# Designing a minibinder against a Cytophagales STAS/SEC14 protein

The target is a STAS/SEC14 domain-containing protein from Cytophagales.

Target sequence: MRTLPSPHFLQLVYRPELGVLVGRWLQPLTTEELQTGYLAMLEAAAELQCRFWLVDGRRRTHAHSNDSRWMMEVFFPQLEPRLGGQTYLGYLFTPTHLQDLETDADLPSLSYFDGRPYQIRRFIEEQGAMQWLAHCRALQLAGAALVQG

Starting binder sequence: SPAKKQLLKVTKGILEELMGQIDEYIAKLEDNPGMSEEARQRILQLIKENIQLMVFVVKRAARYIRKGERKGAQQ

This is the structural model for those sequences.
Amino acid sequence: MRTLPSPHFLQLVYRPELGVLVGRWLQPLTTEELQTGYLAMLEAAAELQCRFWLVDGRRRTHAHSNDSRWMMEVFFPQLEPRLGGQTYLGYLFTPTHLQDLETDADLPSLSYFDGRPYQIRRFIEEQGAMQWLAHCRALQLAGAALVQG
Amino acid sequence: SPAKKQLLKVTKGILEELMGQIDEYIAKLEDNPGMSEEARQRILQLIKENIQLMVFVVKRAARYIRKGERKGAQQ
Repeated sequence: MRTLPSPHFLQLVYRPELGVLVGRWLQPLTTEELQTGYLAMLEAAAELQCRFWLVDGRRRTHAHSNDSRWMMEVFFPQLEPRLGGQTYLGYLFTPTHLQDLETDADLPSLSYFDGRPYQIRRFIEEQGAMQWLAHCRALQLAGAALVQG
Repeated sequence: SPAKKQLLKVTKGILEELMGQIDEYIAKLEDNPGMSEEARQRILQLIKENIQLMVFVVKRAARYIRKGERKGAQQ
């Protein structure tokens, strides 16, 4: 486990035994803090060559409507060029926050993940998110061997 | 092919793990009829998540198989 440099509102830790970058939002965020934090997370991920992220949003209780647009139009498109493959993001939310998000359009359903540079899933427990990331890693290793032949 | 066989083996292992967890969750619901509604709903949510993960795993494996077959056909 390695604590990484990060802004004060973001705890950034690399779990080398899991190959997971863990970013925990420590407070509600302004738009500037959110963008700064995500860019710091991407810089760390690029240095580590890590495409498996846990994003703990349980302490981030309010999101601005413009934040989703910046994420979809500006941030997420940077992942594949910077990291060289699909990135998997396991998000932690409180049950209440997750219910609010599920009344809005979710990030890609299972039917749409084929064409996207990232896969996102939401969880209420960290163990579930970590398990999903481990599954994605195992499938990627086996699938890459098949595709490369 | 050996690579396809390995992918299917990994896929099967993941599905078995997820189903085993669903079995454990179902047992909790059956063995604890007096649990709170909040606890019940949490367990039902975990079952839902595992089912969704099983679907994801199958679709991901199928995508890799299709990609491998397209590469073979291009030769």

All structures and binding effects described here are computed predictions, and none is a measurement.

## The binder's second helix

Is Gln52Glu a neutral change as far as binding goes?

Prediction: Yes, neutral. Binder Gln52 only grazes target Arg121, while the glutamate rests against target Leu110 without forming a salt bridge. Binder Arg42 also loses its packing with target Ile124. The starting design remains the parent, the design on which the next variant is built.

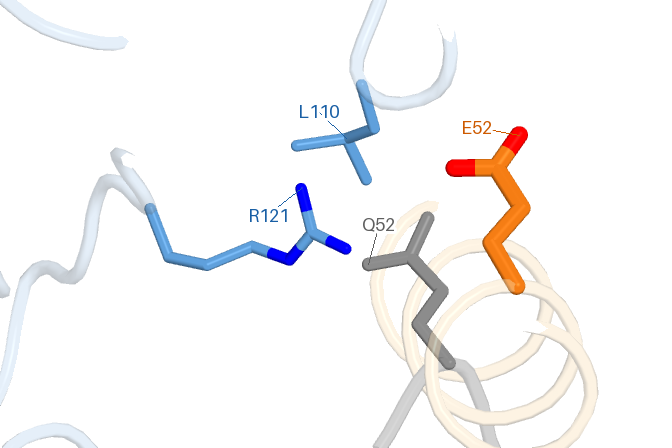
Binder Gln52Glu, with the old side chain in gray, the new one in orange and target Leu110 and Arg121 in blue. Each close-up shows one of several predicted models, with close polar atoms joined by dashes; a bond that most other predictions lack is treated as absent in the text.

Should you expect Lys67Glu to leave binding intact, or change it?

Prediction: Leave it intact. Binder Lys67 lies against target Val147, which the glutamate hardly reaches. Neither that contact nor the positive charge seems essential, and the parent stays.

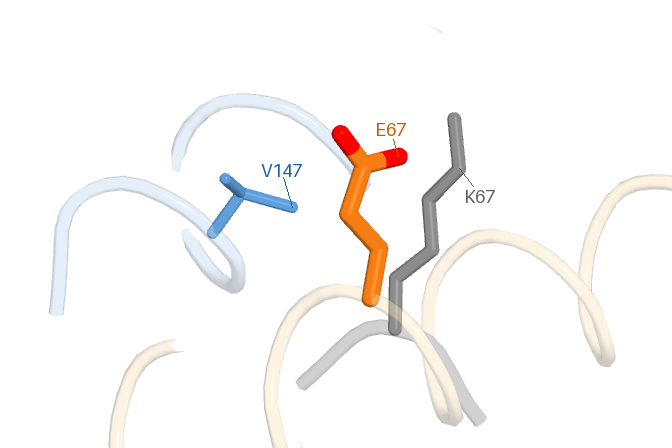
Binder Lys67Glu beside target Val147.

Would one anticipate weaker binding from Leu46Gly than from the parent?

Prediction: No, comparable binding. Binder Leu46 only brushes target Glu125, so there is probably little to lose. Glycine makes no lasting contact, and binder Arg42 slips off target Ile124. The parent keeps its leucine.

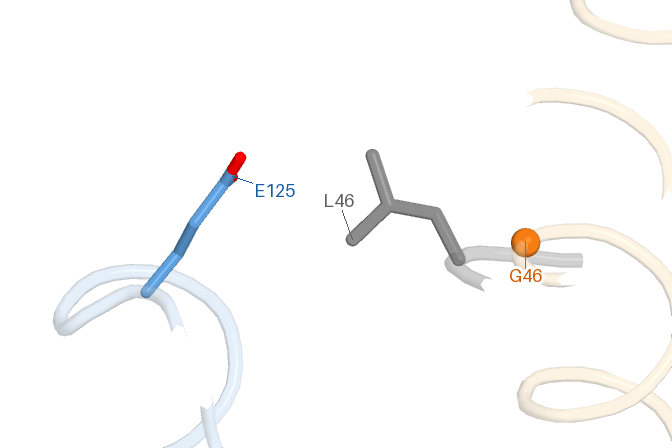
Binder Leu46Gly beside target Glu125.

## Around target Trp132 and His135

If you try Ile14Asn, what outcome do you anticipate?

Prediction: A decline. Ile14, in the binder's first helix, sits against target His135 and Leu139. With asparagine, the binder cannot be placed reliably on the target. A polar amide is presumably a poor substitute for a branched hydrocarbon here, and Ile14 stays.

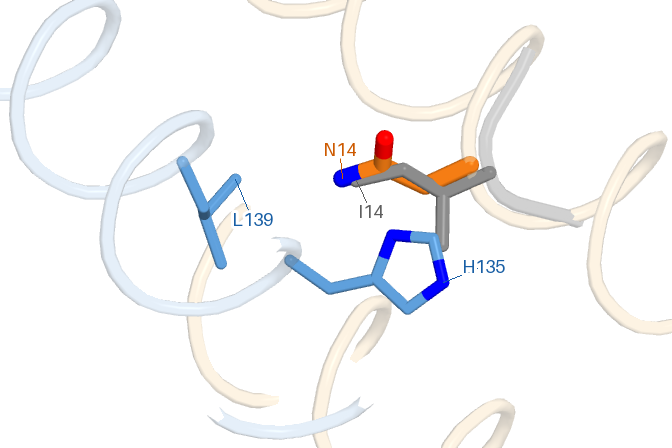
Binder Ile14Asn with target His135 and Leu139.

Is Leu53Met neutral for binding?

Prediction: No, it is beneficial. Leu53, in the binder's second helix, contacts target Arg121, Phe123 and Trp132, and methionine keeps only the aromatic partners. Its flexible, sulfur-containing chain may fit those rings better. Farther away, binder Lys71 gains a hydrogen bond to the backbone of target Gln148. This variant becomes the parent.

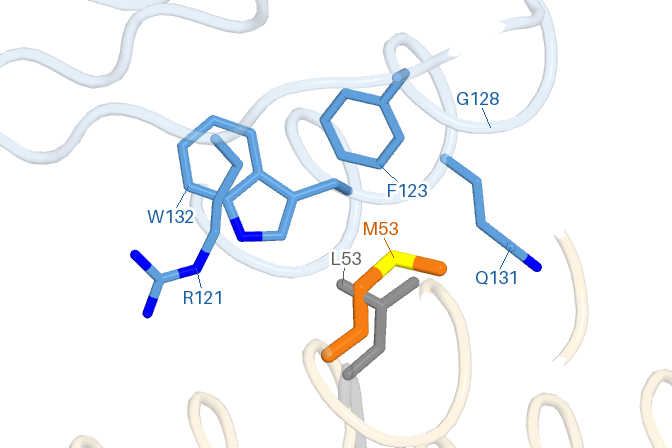
Binder Leu53Met with target Arg121, Phe123 and Trp132.

## The ends of the interface

Should you expect Arg42His to preserve binding, or change it?

Prediction: Change it, greatly for the better. Arg42, early in the binder's second helix, forms a salt bridge with target Glu125. Histidine hydrogen-bonds to that glutamate and nestles against both it and target Ile124. A compact polar ring seems to suit this loop better than a long, charged chain. His42 is carried forward.

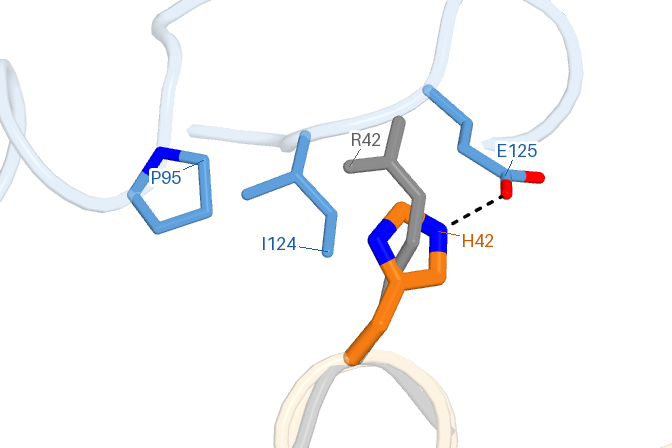
Binder Arg42His with target Pro95, Ile124 and Glu125.

Would one anticipate the Ala3Phe variant binding less well than the parent?

Prediction: Yes, much less well. Ala3, at the start of the binder's first helix, touches target Leu146. Phenylalanine also reaches target Ala145 and Gly149, but binder Leu46 and Phe56 lose contact with target Glu125 and Arg121, respectively. The bulky ring may shift the whole binder, so extra local contact need not help. The parent stays.

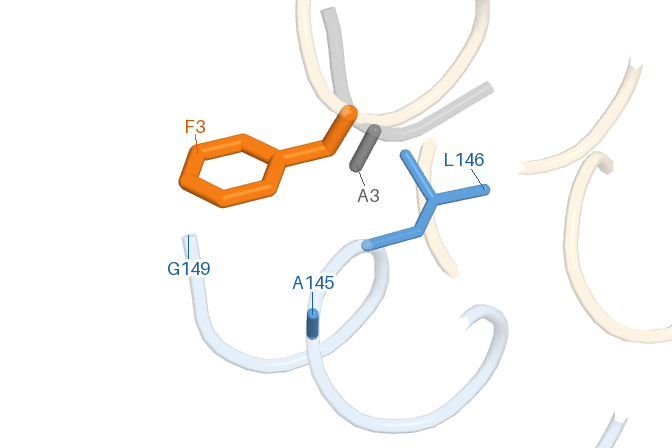
Binder Ala3Phe with target Ala145, Leu146 and Gly149.

What happens to binding if you try Ile14Tyr + His42Ile?

Prediction: A steep decline. No dependable binding arrangement emerges. Tyrosine may be too large for the space beside target His135 and Leu139, and an isoleucine side chain cannot hydrogen-bond to target Glu125. The variant does not separate these effects, and neither mutation is kept.

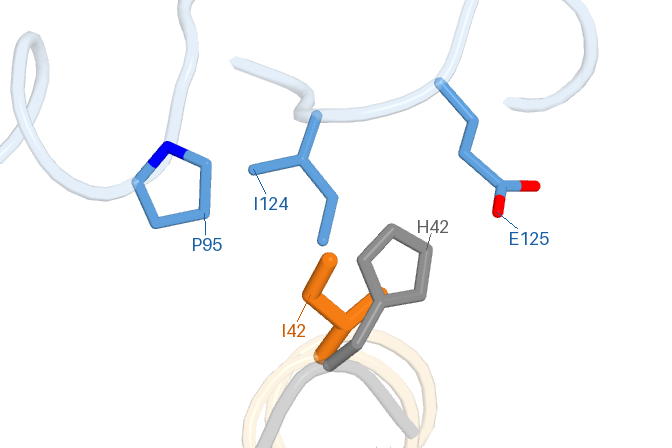
Binder His42Ile near target Pro95, Ile124 and Glu125, with the variant superimposed on the parent's pose.

## The central patch

Is Glu49Asp + Met53Gln a neutral combination?

Prediction: No, it is detrimental. Glu49, in the binder's second helix, lies against target Phe123 and hydrogen-bonds to the backbone of target Ile124, whereas the shorter aspartate holds no stable contact. Binder Gln53 keeps target Trp132 but loses Phe123, and binder Phe56 parts from target Arg121. Shorter reach, added polarity or both could be responsible. The parent is unchanged.

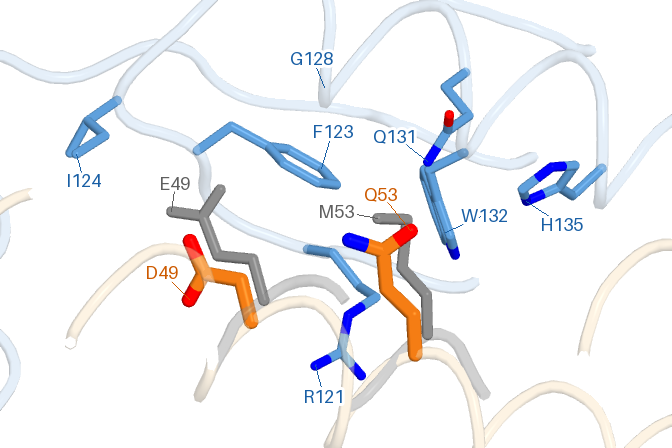
Binder Glu49Asp + Met53Gln with target Arg121, Phe123, Ile124 and Trp132.

Should you expect Ile14Met to leave binding as it is, or alter it?

Prediction: Alter it, much for the worse. Although methionine is hydrophobic, the binder's placement becomes uncertain. This suggests that the surface formed by target His135 and Leu139 calls for isoleucine's branched shape as well as its nonpolar character. Ile14 stays.

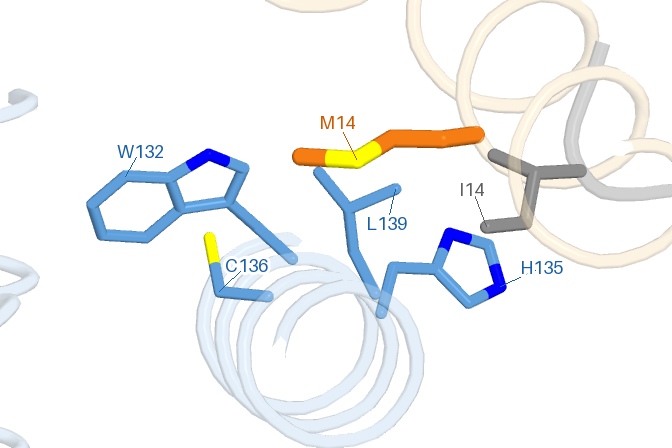
Binder Ile14Met with target Trp132, His135, Cys136 and Leu139.

Would one anticipate weaker binding with Met53Thr?

Prediction: Yes, weaker. Threonine still meets target Trp132 but no longer Phe123. Binder Phe56 loses target Arg121 and Trp132, and binder Leu46 loses target Ile124, although binder Val10 picks up target Ala142. Threonine is probably too short and polar to span the aromatic patch, and the parent retains Met53.

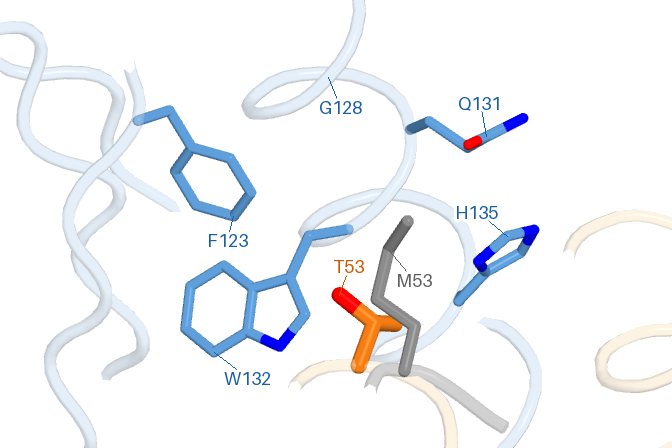
Binder Met53Thr with target Phe123, Trp132 and their neighbors.

If you try Phe56Gln + Tyr64Arg, what do you anticipate?

Prediction: A large decline. In the parent's second helix, Phe56 sits among target Tyr88, Gln119, Arg121, Trp132 and Cys136, while binder Tyr64 covers target Gln140 and Gly143. The variant docks differently: its Gln56 skims target Thr96, and its Arg64 forms a salt bridge with target Asp100 and a hydrogen bond with Thr103. These new links apparently cannot replace the aromatic packing, though each mutation's share is unknown. Both are dropped.

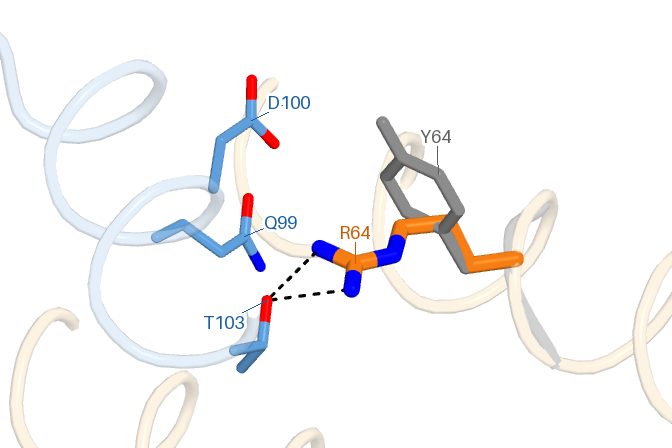
Binder Tyr64Arg near target Gln99, Asp100 and Thr103, with the parent superimposed on the variant's pose.

## The rim and its neighbors

Is Gln52Glu neutral in the parent that now carries His42 and Met53?

Prediction: No, it is beneficial. Where the glutamine only grazes target Arg121, the glutamate now forms a salt bridge with it, although binder Lys71 gives up its hydrogen bond to the backbone of target Gln148. The same mutation makes no such bridge in the starting design, so the intervening changes may position the charges more favorably. Glu52 joins the parent.

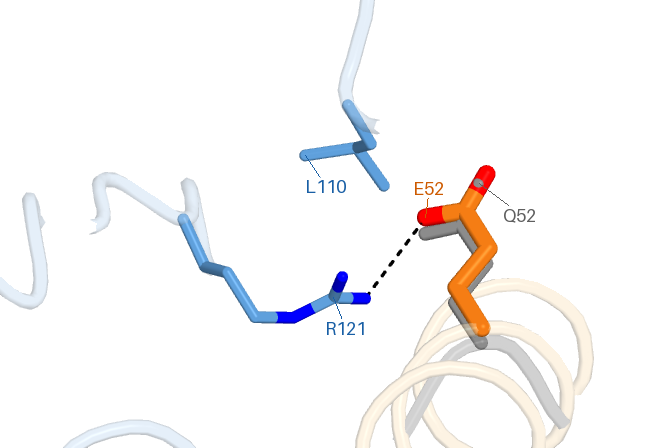
Binder Gln52Glu with target Leu110 and Arg121.

Should you expect Ala3Ser to leave binding intact, or change it?

Prediction: Change it, sharply for the worse. Serine adds only a hydroxyl, yet the binder has no well-defined position on the target. A polar group may sit poorly against target Leu146, but the contacts do not explain so large an effect. Ala3 stays.

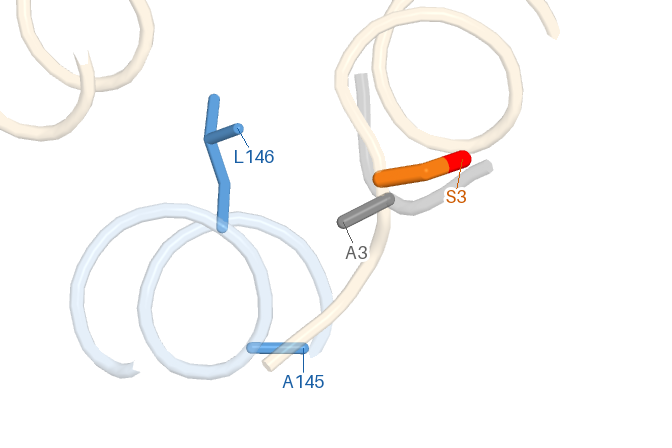
Binder Ala3Ser near target Ala145 and Leu146, with the variant superimposed on the parent's pose.

Would one anticipate Phe56Tyr + Arg60Ser binding less well than the parent?

Prediction: Yes, far less well. Binder Tyr56 keeps target Gln119 and Cys136 but loses Tyr88, Arg121 and Trp132. One turn along, binder Arg60 lies against target Gln119 and Leu139, whereas serine scarcely reaches Leu139. Binder Leu46 and Met53 also lose target Glu125 and Phe123, respectively, and the salt bridge from binder Lys59 to target Asp114 breaks. Either mutation could be unseating the helix, and neither is kept.

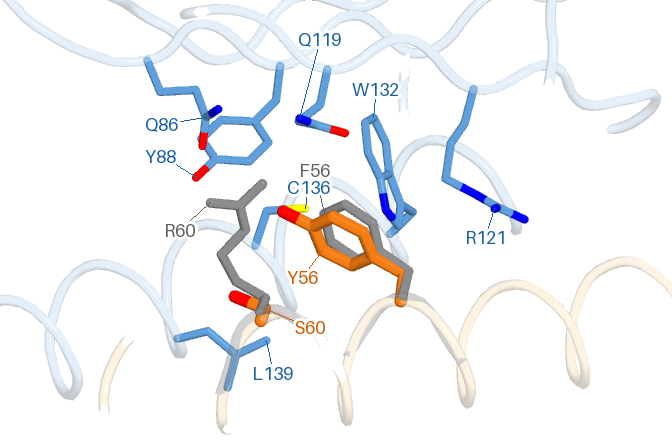
Binder Phe56Tyr + Arg60Ser with target Tyr88, Gln119, Arg121, Trp132, Cys136 and Leu139.

What outcome do you anticipate from His42Lys?

Prediction: A large decline. Lysine forms a salt bridge with target Glu125 but gives up the packing against Ile124. The salt bridges from binder Lys48 and Lys59 to target Glu102 and Asp114, respectively, also disappear. As with arginine, charge pairing seems a poor trade for histidine's fit, and His42 stays.

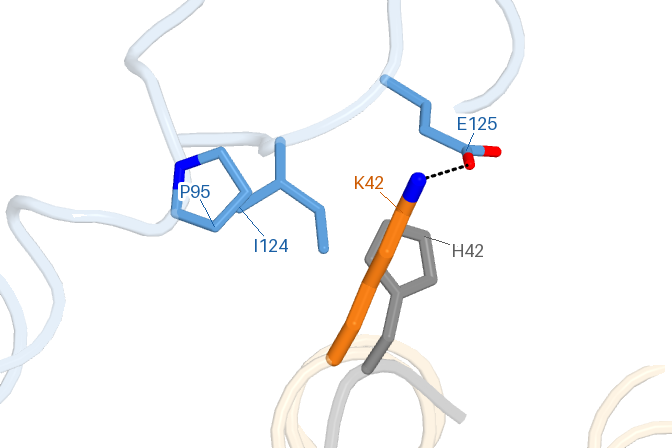
Binder His42Lys with target Pro95, Ile124 and Glu125.

## Along the target's C-terminal helix

Is Ile14Gln a neutral change?

Prediction: No, it is strongly detrimental. The modelled complex is too uncertain to show what glutamine contacts. Like asparagine, it brings an amide to the spot where isoleucine meets target His135 and Leu139, and it probably matches neither the shape nor the chemistry required. The parent stays.

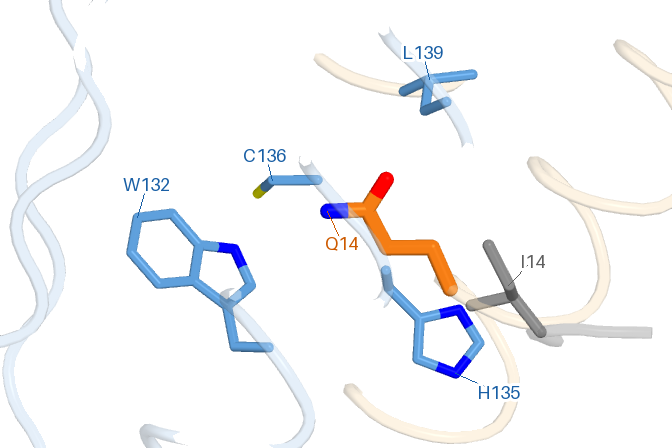
Binder Ile14Gln with target Trp132, His135, Cys136 and Leu139.

Should you expect Thr11Met + Lys67Leu to preserve binding, or change it?

Prediction: Change it, for the better. In the binder's first helix, Met11 only brushes target Leu139, just as threonine does. In the second, Leu67 has less contact with target Val147 than lysine has. The contacts do not explain the gain. Both new residues favor helices and might stabilize the binder, but neither can be credited alone. Both are carried forward.

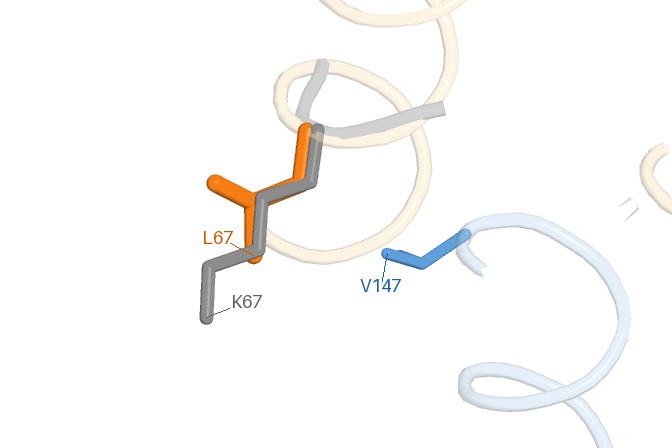
Binder Lys67Leu beside target Val147.

Would one anticipate weaker binding from Glu17Ile?

Prediction: Yes, much weaker. Glu17, in the binder's first helix, hydrogen-bonds to target Gln131 and His135. Isoleucine replaces those bonds with packing against target Trp132 and His135. Binder Leu18 loses target His135, and the salt bridge from binder Glu52 to target Arg121 breaks, while binder Leu67 takes over from Lys71 in packing against target Val147. The hydrogen bonds may help keep the binder aligned, and Glu17 stays.

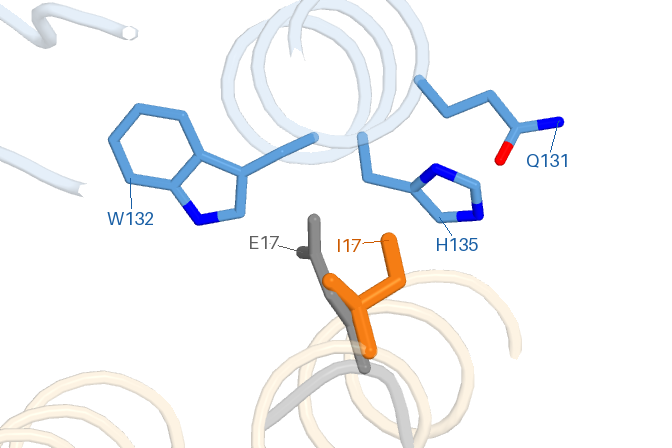
Binder Glu17Ile near target Gln131, Trp132 and His135, with the parent superimposed on the variant's pose.

## The whole interface

The best design of the series carries Thr11Met + Arg42His + Gln52Glu + Leu53Met + Lys67Leu. It is predicted to bind far better than the starting design, and its interface is modelled with confidence.

Final binder sequence: SPAKKQLLKVMKGILEELMGQIDEYIAKLEDNPGMSEEARQHILQLIKENIEMMVFVVKRAARYIRLGERKGAQQ

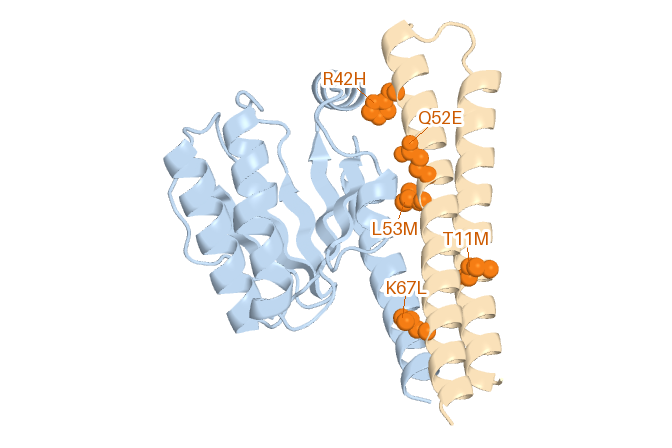
The final complex, with the target in pale blue, the binder in pale orange and the side chains that differ from the start as orange spheres.

What does this target want from a binder? On the binder's first helix, the predictions favor a small, nonpolar Ala3 against target Leu146, a branched Ile14 against target His135 and Leu139, and a hydrogen-bonding Glu17 facing target Gln131 and His135.

On the second helix, they favor the polar ring of His42 at the target's Ile124–Glu125 loop and a flexible, hydrophobic Met53 across target Phe123 and Trp132. Binder Glu52 is favored when it can pair with target Arg121. The predictions also support keeping the binder's aromatic Phe56 and Tyr64 and the reach of its Glu49 and Arg60, although that evidence comes only from paired mutations. Binder positions 46 and 67 appear more forgiving.

The predictions argue against bulk or polarity at binder position 3, replacing Ile14 even with hydrophobic methionine, trading the hydrogen bonds at 17 for nonpolar contact, long positive side chains at 42, and short polar ones at 53. An added contact or salt bridge is not enough by itself, so judge it together with what happens across the rest of the interface.